Target, a DUF3077 domain-containing protein from Pseudomonas: MYSQPRHYPPGASKRFALEQNQRLFDKAFALQHAAYEMLERSDLDAETFSHYQALKTKAHNQAREAIEHLQLVDRDIA

Starting binder, a nanobody (VHH): EVQLVESGGGLVQAGGSLRLSCVASGITISNKVLAWYRQPPGNERDWVATIARTYEFYADSVKGRFTVSRDNAKNTLYLQMNSLEPEDTATYYCWDLATDIWGQGTLVTVSS

Computed backbone of the complex, before any changes:
């Protein structure tokens, strides 16, 4: 669904799309922060390390989705 | 007033290297989503690279040859361009997502 470009009237639609794109990056940053906090806990065990790896992967995938969305928004920028 | 000013472009032979700079004023670039784009002569502006906190993303055509980075103390975004090819000839622009502001561009010409 996010991979489909939207029809954007000038100015206002681009700003809305860029604001949505910022929100996608913000989700990635929140996941990255959560992963970092998990790694810094003093009692790291195998289950906790597994959760850290899942969060780190999810954060990276979310950042990649944000880049792909930005590419769709920017295709109409000359 | 927010401004982005690119510099470091020039004429270089194929296989050479250049480092572009984008100095920001009116905003602090730490933790911002910043990107490099380029516009080859007579063509549309193409995405090159993006830096978002610790994440760096590259267009396939430049992956392994170009590196984006930033120096928060100097409020400057960089693009290190290695193994340059004639197809890299373009005006290079930096861009800030939050403000949707572009720099004026810096011309890179790669001769064969």

The site is a helical surface whose hydrophobic residues include Leu18, Phe25, Phe29, Ala63, Ile67 and Leu70. The nanobody's CDR1 touches the two phenylalanines, CDR2 spreads from them to Ile67, and CDR3 covers Leu18 and Leu70. Two framework residues, Tyr37 and Trp47, also reach the target. Numbering is sequential along each chain and follows no antibody scheme. Every structure here is predicted, and every statement about binding rests on a computed assessment of the interface, not on measurement.

Round 1 makes the replacement T50P in CDR2, where Thr50 rests against the target's Ile67. The variant is predicted to bind far worse than its parent sequence, the starting design. The model finds no reliable placement for it. Proline removes a backbone amide hydrogen and may distort the strand leading into the loop.

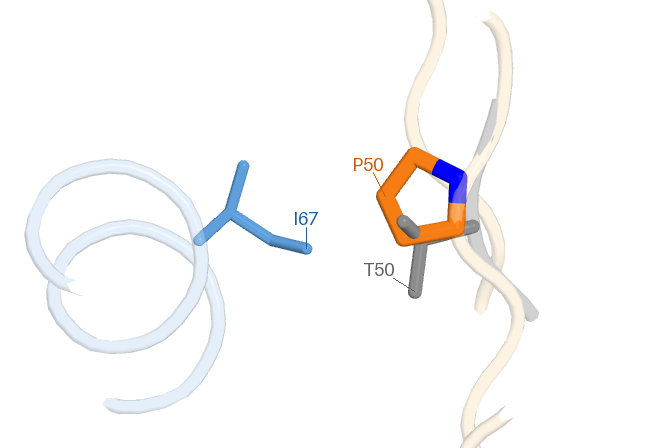
T50P beside target Ile67, overlaid on the parent's pose, with the old side chain gray, the new one orange and target residues blue. These views use one predicted model apiece and draw its polar contacts as dashes; only those that persist from model to model count as bonds in the text.

Round 2 tries L97V in CDR3, whose Leu97 touches the target's Leu18, Gln22 and Phe25. This is expected to reduce affinity. The resulting complex is too uncertain to give contacts, but valine is shorter and branches closer to the backbone, so it probably cannot fill the same space.

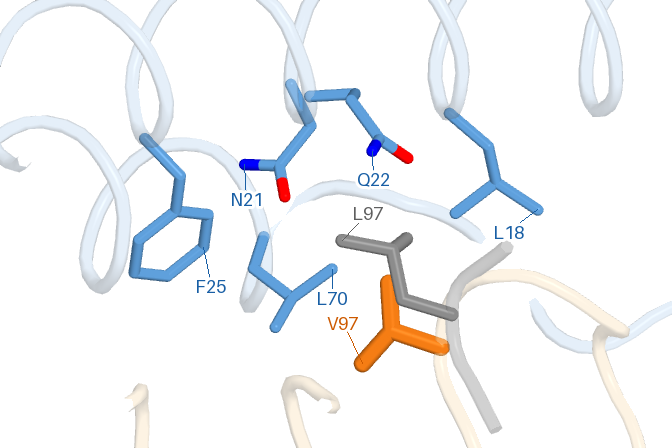
L97V among target Leu18, Asn21, Gln22, Phe25 and Leu70.

Round 3 pairs A52W with Y55Q in CDR2. Ala52 sits against the target's Phe25 and Phe29, while Tyr55 lies across Gln32, Ala59, His60 and Ala63. By the model, the variant is much less likely to bind. No dependable pose emerges. Tryptophan may be too large for the alanine's space and glutamine gives up an aromatic face, so either could be responsible.

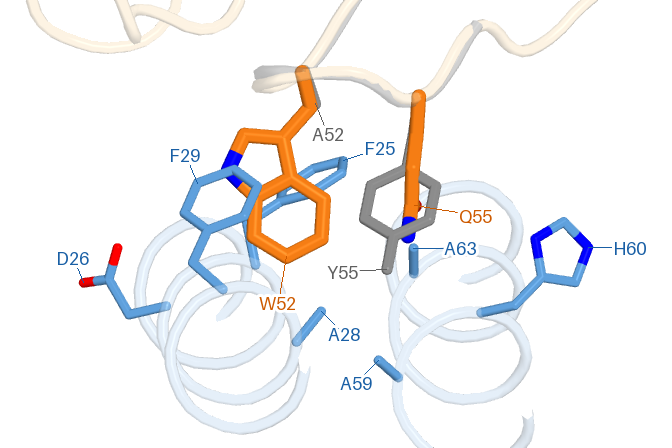
A52W and Y55Q overlaid on the parent's pose, near target Phe25, Phe29, His60 and Ala63.

Round 4 combines V33N in CDR1 with A98M in CDR3. Val33 contacts the target's Phe25 and Phe29, whereas Ala98 only grazes Gln22. Predicted binding is far weaker, and the binder's position is uncertain. A polar amide against two phenyl rings is a plausible cost, though the methionine's share cannot be separated.

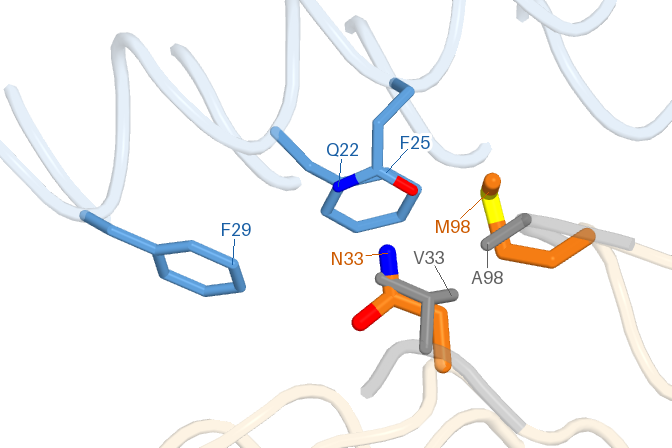
V33N and A98M with target Gln22, Phe25 and Phe29.

Round 5 introduces T54L and D100L. In CDR2, Thr54 hydrogen-bonds to the target's Gln32, and in CDR3, Asp100 forms a salt bridge with Lys14 and touches Leu18. The pair is expected to reduce affinity sharply. The model cannot place this variant with confidence. Leucine can make neither polar interaction, and either loss may matter.

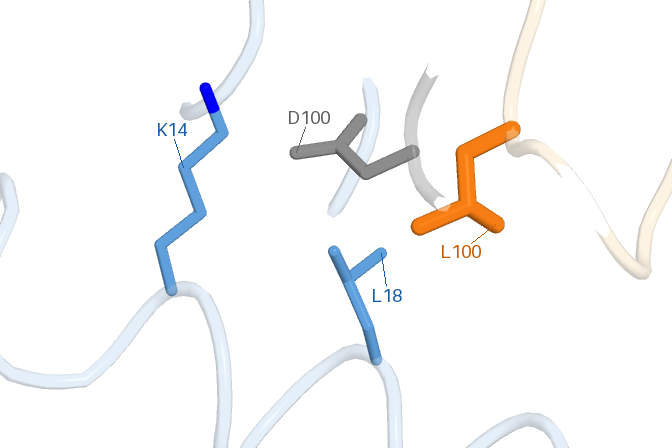
D100L beside target Lys14 and Leu18.

Round 6 tests T50K and F57L in CDR2. Both original residues touch the target's Ile67, and Phe57 also meets His60, Ala63 and Arg64. The design is predicted to bind much more weakly, with no trustworthy pose. The cause could be a charge crowded against Ile67, the loss of a broad ring, or both.

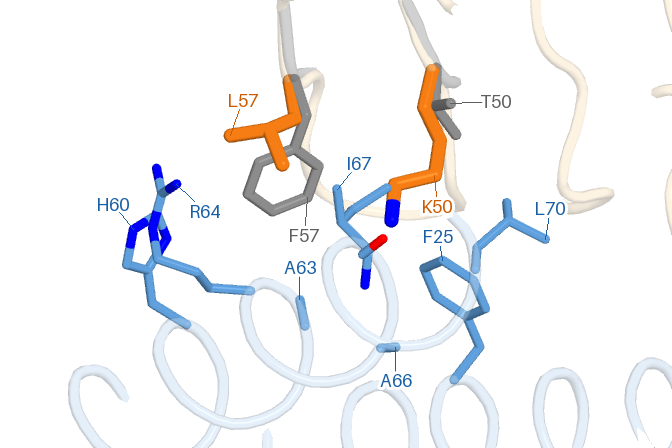
T50K and F57L overlaid on the parent's pose, near target His60, Ala63, Arg64 and Ile67.

Round 7 makes Y55W, replacing the tyrosine that covers the target's Gln32, Ala59, His60 and Ala63. This variant is predicted to bind better and becomes the parent sequence. Trp55 keeps those partners and adds Ala28 and Phe29, while binder Leu97 gains contact with target Asn21. The larger indole probably spans this stretch of helical surface more completely.

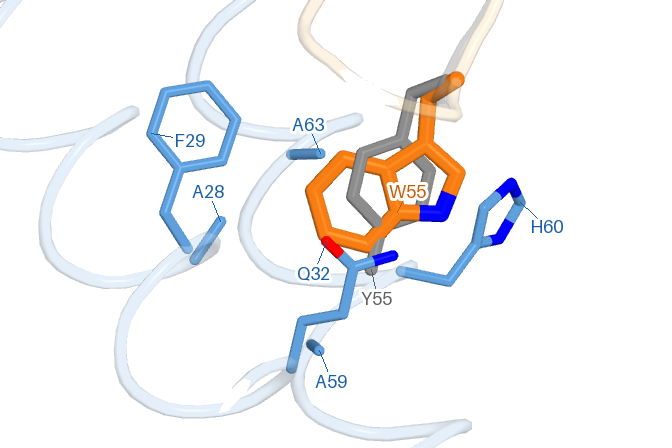
Y55W with target Ala28, Phe29, Gln32, Ala59, His60 and Ala63.

Round 8 tries F57I, where Phe57 now lies against the target's Ala63, Arg64 and Ile67. Expected affinity falls steeply, and the model settles on no clear arrangement. Since isoleucine is also hydrophobic, the position seems to need the reach or flatness of a ring.

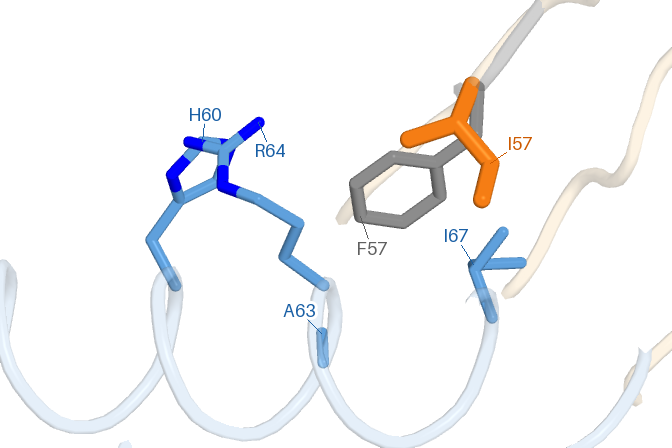
F57I overlaid on the parent's pose, with target His60, Ala63, Arg64 and Ile67.

Round 9 changes two CDR2 neighbours, R53G and T54D. Arg53 leans on the target's Phe29, and Thr54 hydrogen-bonds to Gln32. Together the replacements are expected to enhance affinity, and both enter the parent sequence. Gly53 scarcely reaches Phe29, and Asp54 forms its hydrogen bond with target Tyr36 instead. Glycine may ease the loop's turn, or the new bond may help, but neither replacement is tested alone.

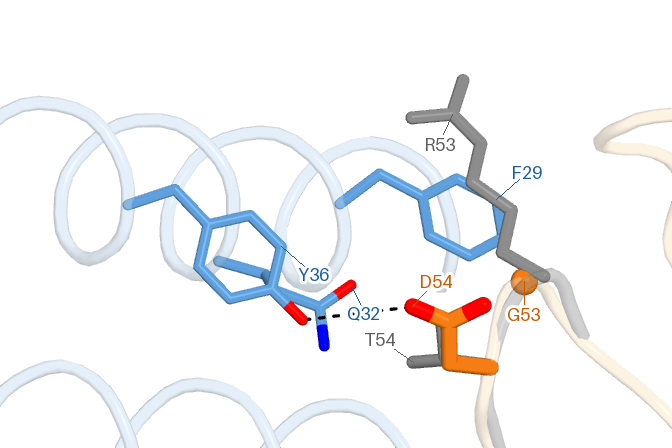
R53G and T54D near target Phe29, Gln32 and Tyr36.

Round 10 makes L97I at the CDR3 leucine that contacts the target's Leu18, Asn21, Gln22 and Phe25. The variant is predicted to bind far worse. Ile97 keeps Phe25 and picks up Leu70 but loses the others, while binder Asp100 gains packing against target Lys14. As with valine, branching next to the backbone appears to fit this spot poorly.

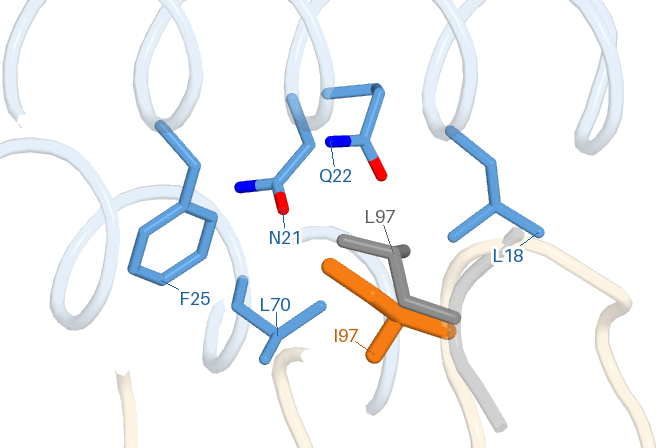
L97I among target Leu18, Asn21, Gln22, Phe25 and Leu70.

Round 11 joins F57W with T99R. Phe57 touches the target's His60, Ala63, Arg64 and Ile67, while Thr99 in CDR3 has no consistent partner. Predicted binding is about the same, so the parent sequence stays. Trp57 keeps Ala63 and Ile67 and trades His60 and Arg64 for Phe25, and Arg99 makes no lasting contact. The trade may be even, or the two replacements may offset each other.

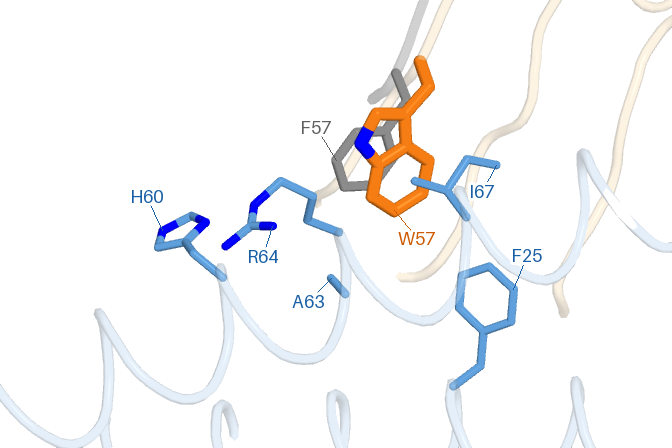
F57W with target Phe25, His60, Ala63, Arg64 and Ile67.

Round 12 tests G53L, where the glycine only brushes the target's Phe29. Expected affinity is essentially unchanged, and the glycine is kept. Leu53 does settle against Phe29 and Gln32, which suggests that extra packing here is worth little or is paid for in loop flexibility.

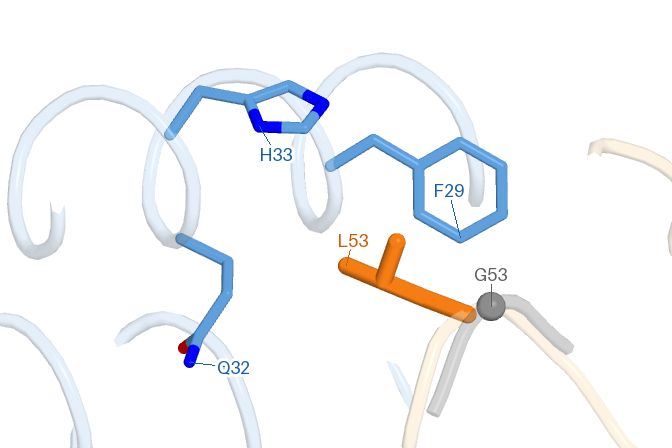
G53L beside target Phe29, Gln32 and His33.

Round 13 combines W55V and F57W. Trp55 covers the target's Ala28, Phe29, Gln32, Ala59, His60 and Ala63, and Phe57 meets His60, Ala63, Arg64 and Ile67. The model rates this design far less likely to bind and gives no reliable complex. Because Trp57 is tolerated in round 11, the likelier cause is the small valine leaving the Trp55 patch uncovered.

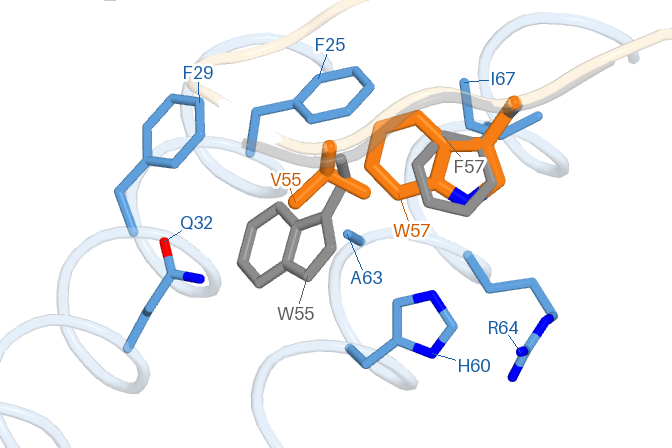
W55V and F57W overlaid on the parent's pose, near target Phe25, Phe29, His60, Ala63 and Ile67.

Round 14 pairs G53S with L97I. Gly53 has only marginal contact with the target's Phe29, and Leu97 sits among Leu18, Asn21, Gln22 and Phe25. The variant is predicted to bind much more weakly. Ser53 touches Phe29 and hydrogen-bonds to Gln32, but Ile97 contacts only Leu70, and binder Tyr37 loses a hydrogen bond to target Asp74. Given round 10, the isoleucine probably accounts for the drop.

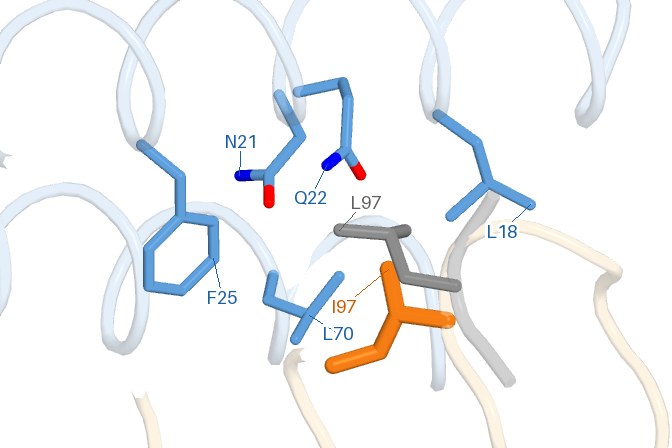
L97I with target Leu18, Asn21, Gln22, Phe25 and Leu70.

Round 15 tries N31G with F57W. Asn31 in CDR1 just grazes the target's Phe29, and Phe57 rests on His60, Ala63, Arg64 and Ile67. This design is predicted to bind more tightly and becomes the parent sequence. Trp57 again contacts Phe25, Ala63 and Ile67, Gly31 stays at the fringe of Phe29, and binder Trp47 loses its contact with Ile67. The contacts do not explain the difference from round 11. Glycine may let CDR1 adjust, or Arg99 may mask a benefit of Trp57 in that round.

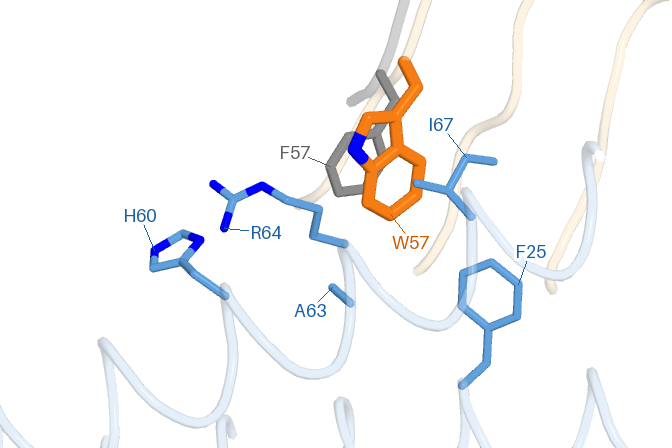
F57W among target Phe25, His60, Ala63, Arg64 and Ile67.

Round 16 makes V33A in CDR1, where the valine touches the target's Phe25 and Phe29. The replacement is expected to reduce affinity greatly and is not kept. Ala33 reaches only Phe25, suggesting that this position needs enough nonpolar bulk to meet both rings.

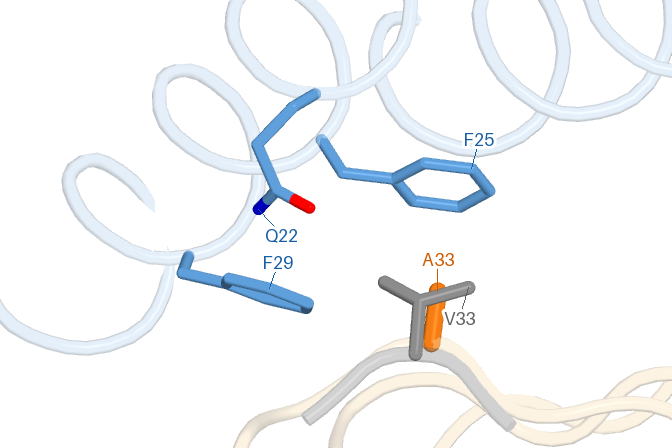
V33A near target Gln22, Phe25 and Phe29.

The best design comes from round 15, carries N31G, R53G, T54D, Y55W and F57W, and is predicted to bind far better than the start: EVQLVESGGGLVQAGGSLRLSCVASGITISGKVLAWYRQPPGNERDWVATIAGDWEWYADSVKGRFTVSRDNAKNTLYLQMNSLEPEDTATYYCWDLATDIWGQGTLVTVSS

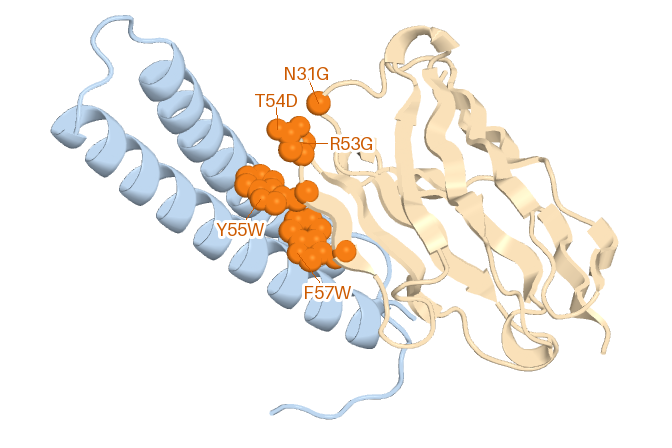
The whole final complex, with the target pale blue, the binder pale orange and side chains that differ from the start as orange spheres.

In this confidently modelled complex, the predictions favor large aromatic side chains in CDR2. Binder position 55 does best as tryptophan, which stretches from the target's Ala28 to Ala63 and hydrogen-bonds to His60. Position 57 suits phenylalanine or tryptophan over target Ala63 and Ile67. Binder Val33 and Ala52 supply compact nonpolar contacts with Phe25 and Phe29, and position 97 favors leucine for its reach to Leu18, Asn21 and Gln22.

The predictions also support keeping binder Thr50 against Ile67 and Asp100 paired with Lys14, although the evidence for Asp100, like that for Ala52, comes only from a double replacement. Binder Tyr37, Trp47 and Trp95 contact the target but are untested. Position 53 is permissive, and Gly31 and Asp54 are accepted, the latter ending up against target Gln32 without its earlier bond to Tyr36. The model disfavors a smaller or polar residue at 33, proline at 50, nonaromatic residues at 55 or 57, and valine or isoleucine at 97. On this surface, predicted binding depends on a side chain's shape as well as its hydrophobicity.